# Designing a minibinder against a DUF1330 domain-containing protein

The target was a DUF1330 domain-containing protein.

Target sequence: MPKGYIIVRMTVTDPDTYKDYAAMASEAMRRYGCKPLVRGGRCEALEGEGRPRNVVLEFESYEAARSYYFSPEYQAAVAKRRPAGIGEVVLVEGVD

Starting binder sequence: MSELFEEAERRFRELLREMAESADRDKKNLLFDLFDVLAFWVVGEEYGDEEAEQDVIDFFEEYSDDENVREIAEIYAEDREDFLEIVRKVYNQ

Here is the predicted structure of the unmutated complex.
């Protein structure tokens, strides 16, 4: 069964608000289950500008990843994420 | 709270502030990585997630060339239980 992935690319503009987001997102990650494959870390924009902060979360399925994103817990975290910076969040299905 | 706990908390908050106020973009990005790994650890303690603490240890080892990260790792190493509680306080304020 193909895995599901949430990929976040972000430029943080408010560190204290980002800290609050991180705590709330961690609660949602625990409740809905995922494996963080990339959580910040060294990155290099090989083409284009890119963003300095990258997160990749692996879920047991596309539907599991989607349930996490639309969960009340994660949507409460979104209220902190949006003022903390600018970025993109995508949901993708893996191969298999 | 002991005097050692309060001193460790003051030092931790100061190290975080220095990272947040740095003119170096890479230093600020490192702070956000630190926030993510610490948040996941603190929450994971409620779920019994031993991998989350290993991620903290791995973070400290990977970024040991940064002086703020080294000093934070020393706070953790001196008293793991105090450090966990300090991090909880920082996230609740």
């Amino acid at each position: 069964m193909p895995k599901g992935y949430i990929i976040v690319r972000m430029t943080v503009t408010d560190p204290d608000t980002y800290k609050d987001y991180a705590a709330m997102a961690s609660e949602a990650m625990r409740r809905y289950g995922c494996k963080p494959l990339v959580r910040g870390g060294r990155c290099e924009a090989l083409e284009g500008e890119g963003r300095p902060r990258n997160v990749v979360l692996e879920f047991e399925s596309y539907e599991a990843a989607r349930s996490y994103y639309f969960s009340p817990e994660y949507q409460a975290a979104v209220a902190k994420r949006r003022p903390a910076g600018i970025g993109e969040v995508v949901l993708v299905e893996g191969v298999d | 709270m002991s005097e050692l706990f309060e001193e460790a908390e003051r030092r931790f908050r100061e190290l975080l502030r220095e990272m947040a106020e740095s003119a170096d973009r890479d230093k600020k990005n490192l702070l956000f990585d630190l926030f993510d790994v610490l948040a996941f650890w603190v929450v994971g303690e409620e779920y019994g997630d031993e991998e989350a603490e290993q991620d903290v240890i791995d973070f400290f080892e990977e970024y040991s060339d940064d002086e703020n990260v080294r000093e934070i790792a020393e706070i953790y190493a001196e008293d793991r239980e105090d450090f966990l509680e300090i991090v909880r306080k920082v996230y609740n304020q």

All the structures and binding effects here came from computation rather than measurement.

## Phenylalanine 32 to alanine

We began in the binder's second helix, with phenylalanine 32 to alanine. The ring had rested against the target's Val12, Pro15, Tyr18 and Arg53.

This design outperformed the start in silico by a wide margin and became the baseline. Alanine kept all those neighbors except Pro15. Meanwhile, binder Lys28 reached target Pro15, and binder Asn29 hydrogen-bonded to the backbone of target Val12. The bulky ring had probably been holding the helix away.

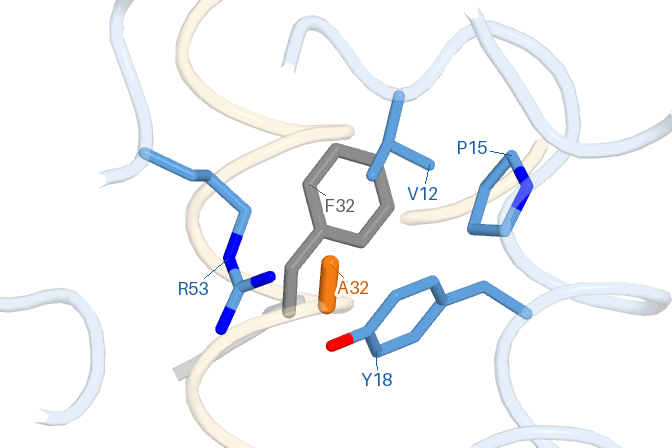
Phenylalanine 32 to alanine, with the old side chain in gray, the new one in orange, and target Val12, Pro15, Tyr18 and Arg53 in blue. Throughout, dashed lines are the polar contacts of just the one model drawn; only those that persist from model to model count as bonds in the text.

## Lysine 28 to leucine

One turn back along the binder helix came lysine 28 to leucine. The lysine had leaned on target Pro15.

Predicted stability was essentially unchanged, so the baseline stood. Leucine only grazed the proline. Binder Asp36 gained packing against target Arg53, while binder Asn29 lost its packing with target Val12 and Arg53, and these shifts may have canceled out.

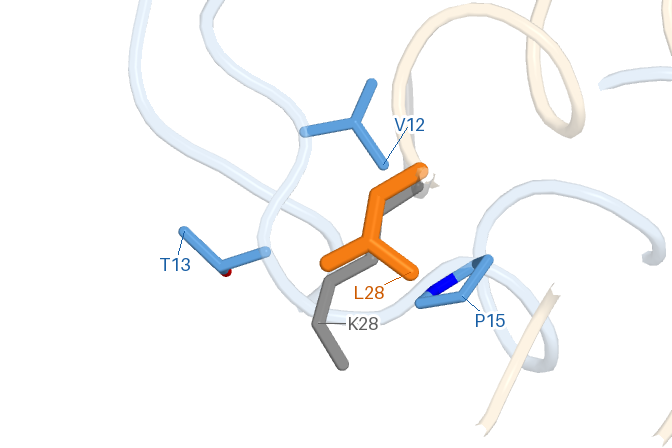
Lysine 28 to leucine, beside target Val12, Thr13 and Pro15.

## Phenylalanine 35 to glycine and glutamate 46 to leucine

This design paired phenylalanine 35 to glycine with glutamate 46 to leucine. The binder's ring had lain against target Lys19, and its glutamate near the similarly charged target Glu27.

The pair underperformed badly in silico and was dropped. No reliable binding arrangement emerged. Glycine removes the ring and tends to loosen helices, which could have outweighed any relief of repulsion, but the edits were not separated.

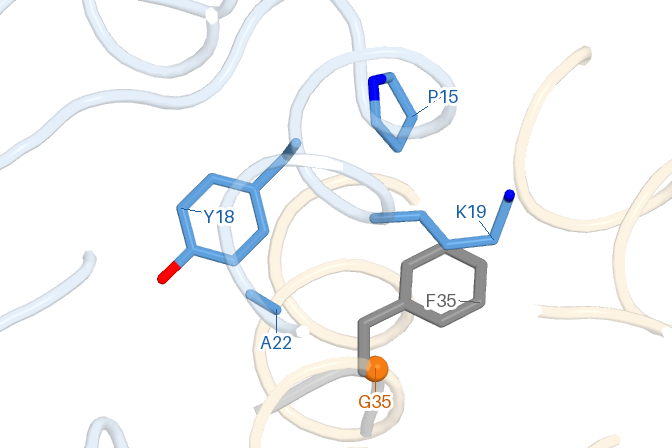
Phenylalanine 35 to glycine, overlaid on the baseline pose, with target Pro15, Tyr18, Lys19 and Ala22.

## Leucine 31 to phenylalanine and valine 37 to leucine

Two binder side chains grew here: leucine 31 to phenylalanine and valine 37 to leucine. The first had contacted target Pro15, and the second had just brushed target Arg39.

Together they were predicted to destabilize the complex severely, and neither was kept. The binder could not be placed with confidence, so crowding remained only a guess.

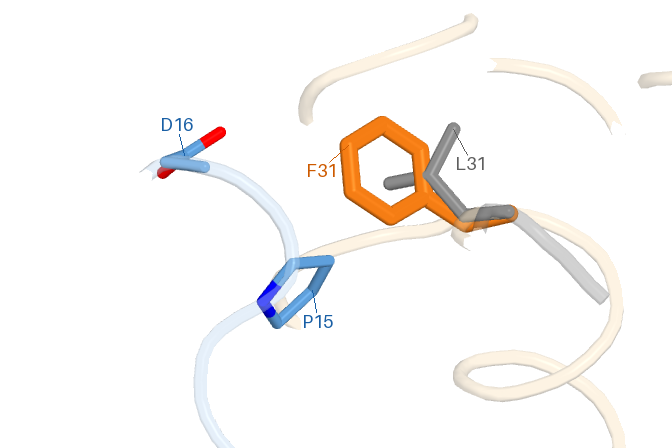
Leucine 31 to phenylalanine, superimposed on the baseline pose near target Pro15 and Asp16.

## Phenylalanine 35 to aspartate

What about a negative charge where the binder's ring met target Lys19? The edit was phenylalanine 35 to aspartate.

It heavily underperformed the baseline in silico and was discarded, with no dependable pose to inspect. A salt bridge looked possible on paper, but lysine also has a long hydrocarbon stem, and covering that stem may have mattered more than matching its charge.

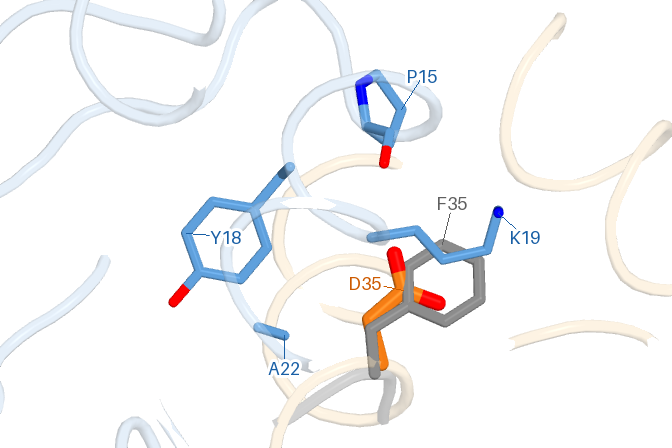
Phenylalanine 35 to aspartate, placed on the baseline pose among target Pro15, Tyr18, Lys19 and Ala22.

## Aspartate 33 to arginine

Aspartate 33 to arginine reversed a binder charge. The aspartate had touched target Gly40 and formed a salt bridge with target Arg53.

The prediction was a strongly destabilized complex, so aspartate stayed. The new binding geometry was uncertain, but the likely trouble was a positive side chain facing the target's arginine, turning attraction into repulsion.

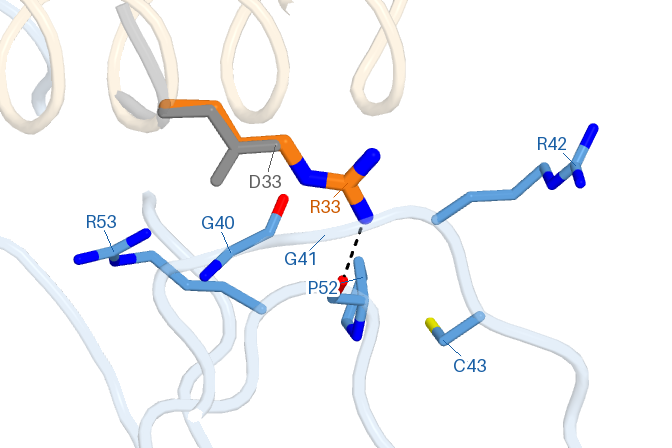
Aspartate 33 to arginine, with target Gly40, Gly41, Arg42, Cys43, Pro52 and Arg53.

## Leucine 31 to alanine

Leucine 31 to alanine trimmed a binder side chain that had sat against target Pro15.

In silico, this design underperformed by a long way and was set aside. It yielded no trustworthy pose. Alanine was presumably too short to cover the proline, so the trimming that helped at binder position 32 did not transfer next door.

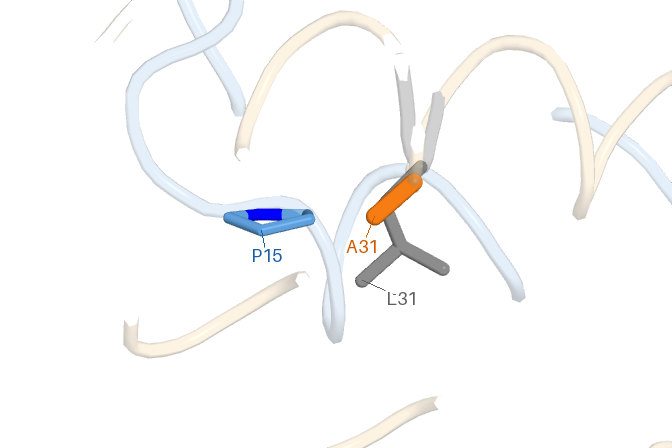
Leucine 31 to alanine, overlaid on the baseline pose beside target Pro15.

## Valine 43 to glutamate and aspartate 55 to glutamate

Next came valine 43 to glutamate and, in the binder's third helix, aspartate 55 to glutamate. The valine had nestled among target Ser26, Glu27 and Arg30, while the aspartate had paired with target Arg39.

The combination was predicted to destabilize the complex greatly and went no further. Neither glutamate held a lasting contact with the target, and binder Asn29 and Ala32 lost their packing against target Arg53. Repulsion from target Glu27 or loss of the salt bridge could have been responsible.

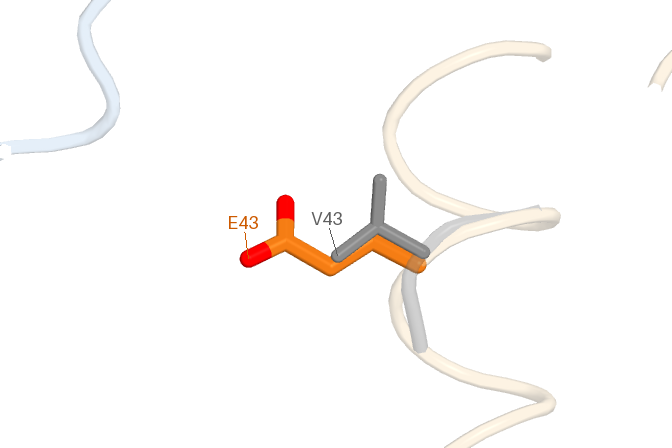
Valine 43 to glutamate, with the old binder laid onto the new pose and no target residue near enough to draw.

## Phenylalanine 40 to isoleucine

Phenylalanine 40 to isoleucine exchanged a binder ring for a branched chain. Phenylalanine had touched target Met29, Arg30, Pro36 and Arg39, with backbone hydrogen bonds to target Ser26 and Arg30.

The design underperformed sharply in silico, leaving the baseline in place. Of those partners, isoleucine retained only Arg39. Being hydrophobic was apparently not enough without the ring's breadth and reach.

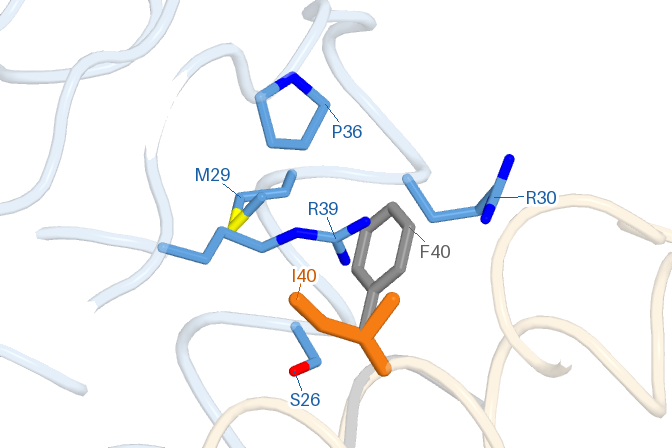
Phenylalanine 40 to isoleucine, among target Ser26, Met29, Arg30, Pro36 and Arg39.

## Tyrosine 91 to phenylalanine

In the binder's fifth helix, tyrosine 91 to phenylalanine removed a hydroxyl from a ring that lay against target Lys19 and Ala23.

This edit was predicted to stabilize the complex, and it joined Ala32 in the baseline. The ring kept the same partners. Elsewhere, binder Phe40 gained packing with target Ser26, and binder Tyr63 hydrogen-bonded to the backbone of target Gly40. A less polar ring may have suited the patch, though the local contacts did not explain the gain.

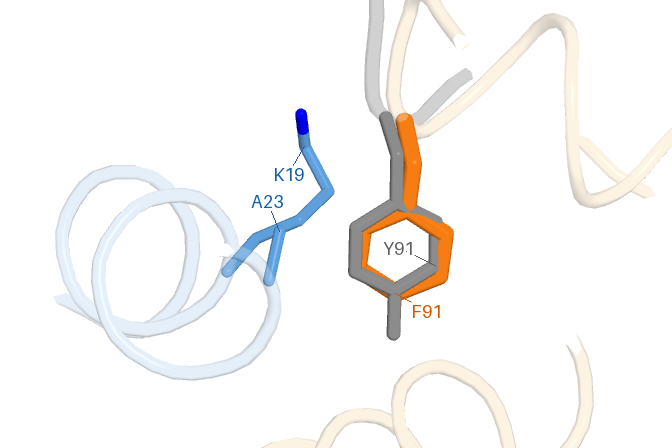
Tyrosine 91 to phenylalanine, next to target Lys19 and Ala23.

## Glycine 44 to tyrosine and alanine 52 to glycine

Glycine 44 to tyrosine arrived with alanine 52 to glycine. Both binder residues had made only glancing contact with target Arg30.

This design fell far short of the baseline in silico and was not retained. Tyrosine did settle against Arg30, but the new glycine had no persistent partner, and binder Asn29, Ala32 and Asp33 lost packing with target Arg53. Added bulk or a more flexible third helix might have shifted the binder.

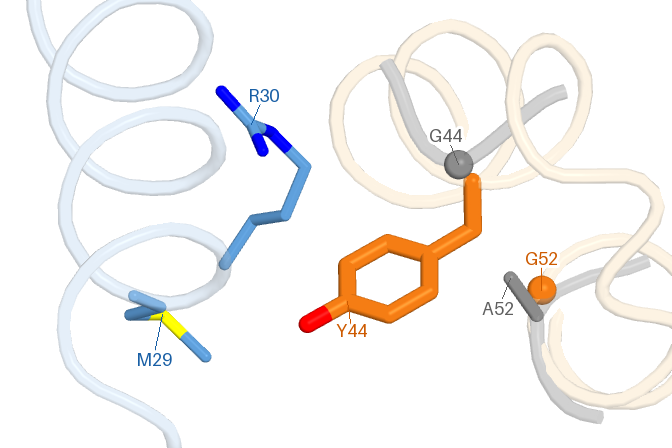
Glycine 44 to tyrosine and alanine 52 to glycine, near target Met29 and Arg30.

## Alanine 39 to threonine

Alanine 39 to threonine put a larger, polar side chain where the binder's methyl group met target Ala22.

The design underperformed in silico, and alanine remained. Yet threonine touched target Ala22 and Ala23 and hydrogen-bonded to target Ser26 and the Ala22 backbone. Those contacts did not explain the loss. Perhaps burying a hydroxyl, or placing a branched residue in a helix, cost more than they returned.

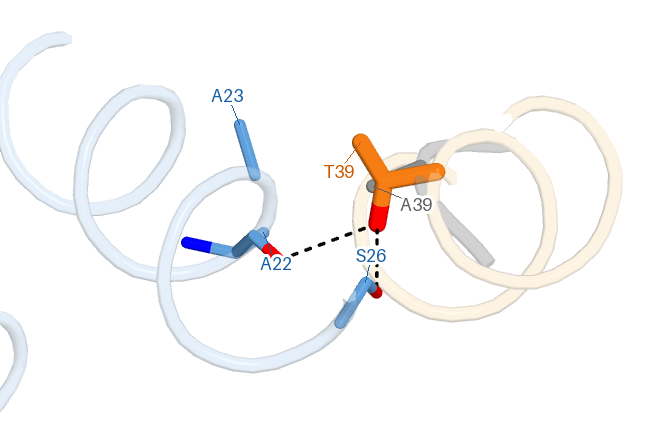
Alanine 39 to threonine, facing target Ala22, Ala23 and Ser26.

## Aspartate 36 to alanine

Then came aspartate 36 to alanine. This binder aspartate had hydrogen-bonded to target Tyr18, touched target Arg39 and formed a salt bridge with target Arg53.

A large destabilization was predicted, and the edit was dropped. Alanine merely skimmed target Ala22, Ser26 and Arg53, and binder Asn29, Ala32 and Asp33 all lost packing against that arginine. The carboxylate had probably helped hold it in position for its neighbors.

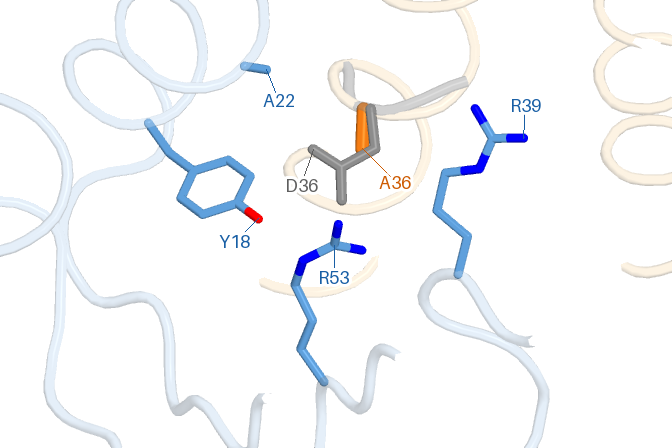
Aspartate 36 to alanine, with target Tyr18, Ala22, Arg39 and Arg53.

## Phenylalanine 40 to tryptophan and phenylalanine 91 to methionine

This design combined phenylalanine 40 to tryptophan with phenylalanine 91 to methionine. The first binder ring had contacted target Ser26, Met29, Arg30, Pro36 and Arg39, and the second, target Lys19 and Ala23.

The pair outperformed the baseline in silico, and both edits were carried forward. Tryptophan held on to target Met29, Arg30 and Pro36, methionine kept its predecessor's partners, and binder Glu62 lost a hydrogen bond to the backbone of target Arg42. The contacts offered no clear explanation. A broader ring or a more adaptable methionine may have fitted better, but neither could be credited alone.

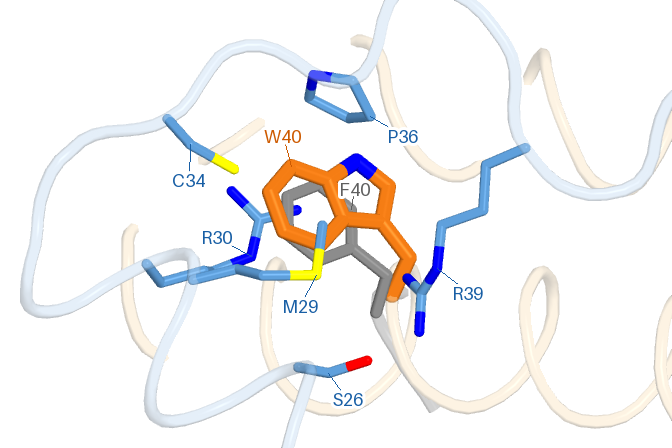
Phenylalanine 40 to tryptophan, among target Ser26, Met29, Arg30, Cys34, Pro36 and Arg39.

## Tyrosine 47 to arginine

Tyrosine 47 to arginine added a positive charge where the binder's ring had rested on target Arg30.

The two designs ran about level in silico, so tyrosine stayed. Arginine preserved that contact and made a salt bridge with target Glu27, while binder Val43 lost touch with target Ser26. Water competes for charged groups, which may be why the bridge brought no clear benefit.

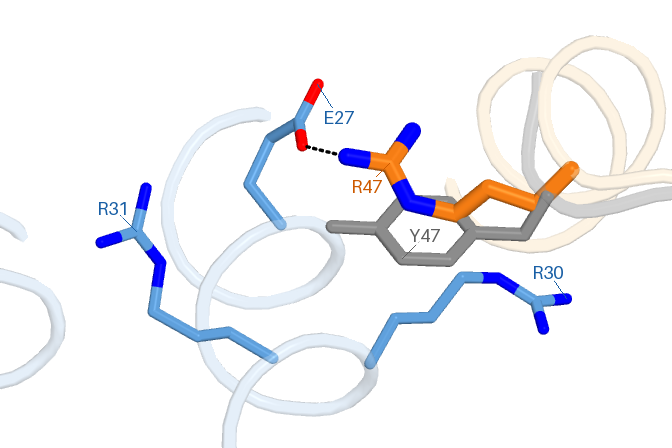
Tyrosine 47 to arginine, beside target Glu27, Arg30 and Arg31.

## Phenylalanine 35 to valine and methionine 91 to isoleucine

Phenylalanine 35 to valine and methionine 91 to isoleucine kept both binder positions hydrophobic. The old residues had shared target Lys19, with phenylalanine also reaching target Pro15 and methionine target Ala23.

These edits were predicted to destabilize the complex drastically and were rejected. No convincing pose was found. Side chains that branch close to the backbone may have lacked the necessary reach, though either edit could have dominated.

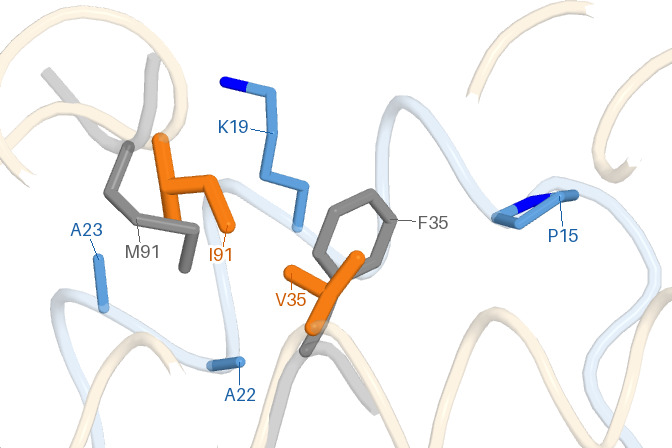
Phenylalanine 35 to valine and methionine 91 to isoleucine, overlaid on the baseline pose with target Pro15, Lys19, Ala22 and Ala23.

## Tryptophan 40 to glutamate

Tryptophan 40 to glutamate placed an acid where the binder's ring had covered target Met29, Arg30 and Pro36.

It underperformed severely in silico, and tryptophan was kept. Glutamate formed salt bridges with target Arg30 and Arg39, but the ring's packing vanished, as did some distant packing with target Thr11 and Arg53. Charge pairing seemed a poor substitute for a broad nonpolar surface.

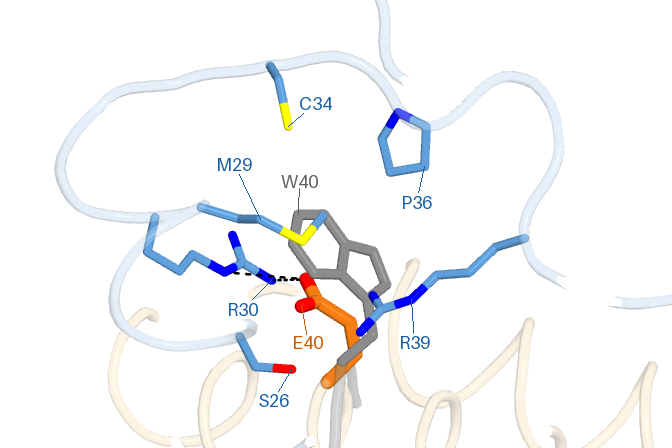
Tryptophan 40 to glutamate, with target Ser26, Met29, Arg30, Cys34, Pro36 and Arg39.

## Aspartate 33 to lysine

Aspartate 33 to lysine replaced the binder acid that touched target Gly40 and paired with target Arg53.

The complex was predicted to be less stable, so the baseline held. Lysine hydrogen-bonded to the Gly40 backbone, but the salt bridge disappeared, and binder Asn29 lost packing with target Val12 and Arg53. As with arginine, the result suggested that this position needed its negative charge.

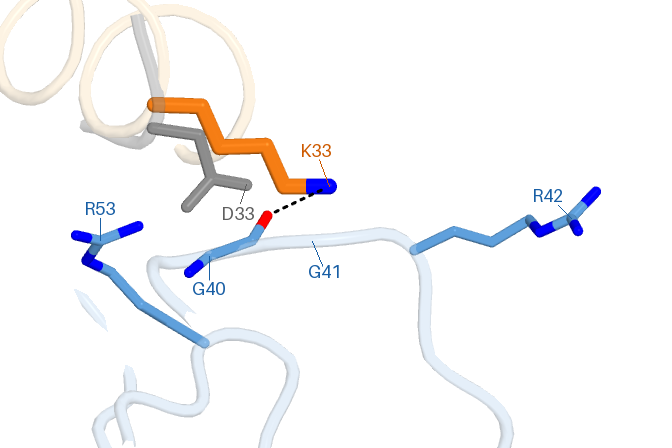
Aspartate 33 to lysine, near target Gly40, Gly41, Arg42 and Arg53.

## What the predictions favored

The best design carried phenylalanine 32 to alanine, phenylalanine 40 to tryptophan and tyrosine 91 to methionine, and it far outperformed the start in silico.

Its sequence was: MSELFEEAERRFRELLREMAESADRDKKNLLADLFDVLAWWVVGEEYGDEEAEQDVIDFFEEYSDDENVREIAEIYAEDREDFLEIVRKVMNQ

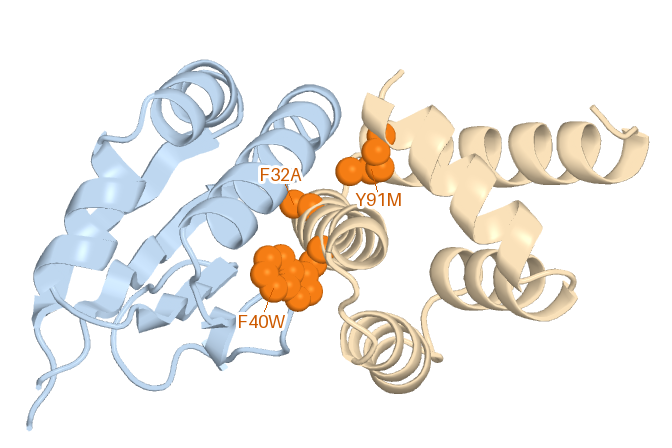
The whole final complex, with the target in pale blue, the binder in pale orange and the side chains that differ from the start as orange spheres.

So what did this target want? The binder's second helix carried most of the modeled interface. Along it, the predictions favored small side chains at 32 and 39, and aspartates at 33 and 36 facing target Arg53. They also favored leucine at 31 against target Pro15, phenylalanine at 35 against target Lys19, and a large aromatic at 40 over target Met29, Arg30 and Pro36. At binder position 91, they preferred a nonpolar residue: phenylalanine, or methionine when accompanied by Trp40.

The binder edits to avoid, by these predictions, were a positive charge at 33, extra bulk at 32, truncation at 31 or 36, and acids in place of the rings at 35 and 40. A new hydrogen bond or salt bridge was no guarantee of a predicted gain, especially when packing around target Arg53 was lost.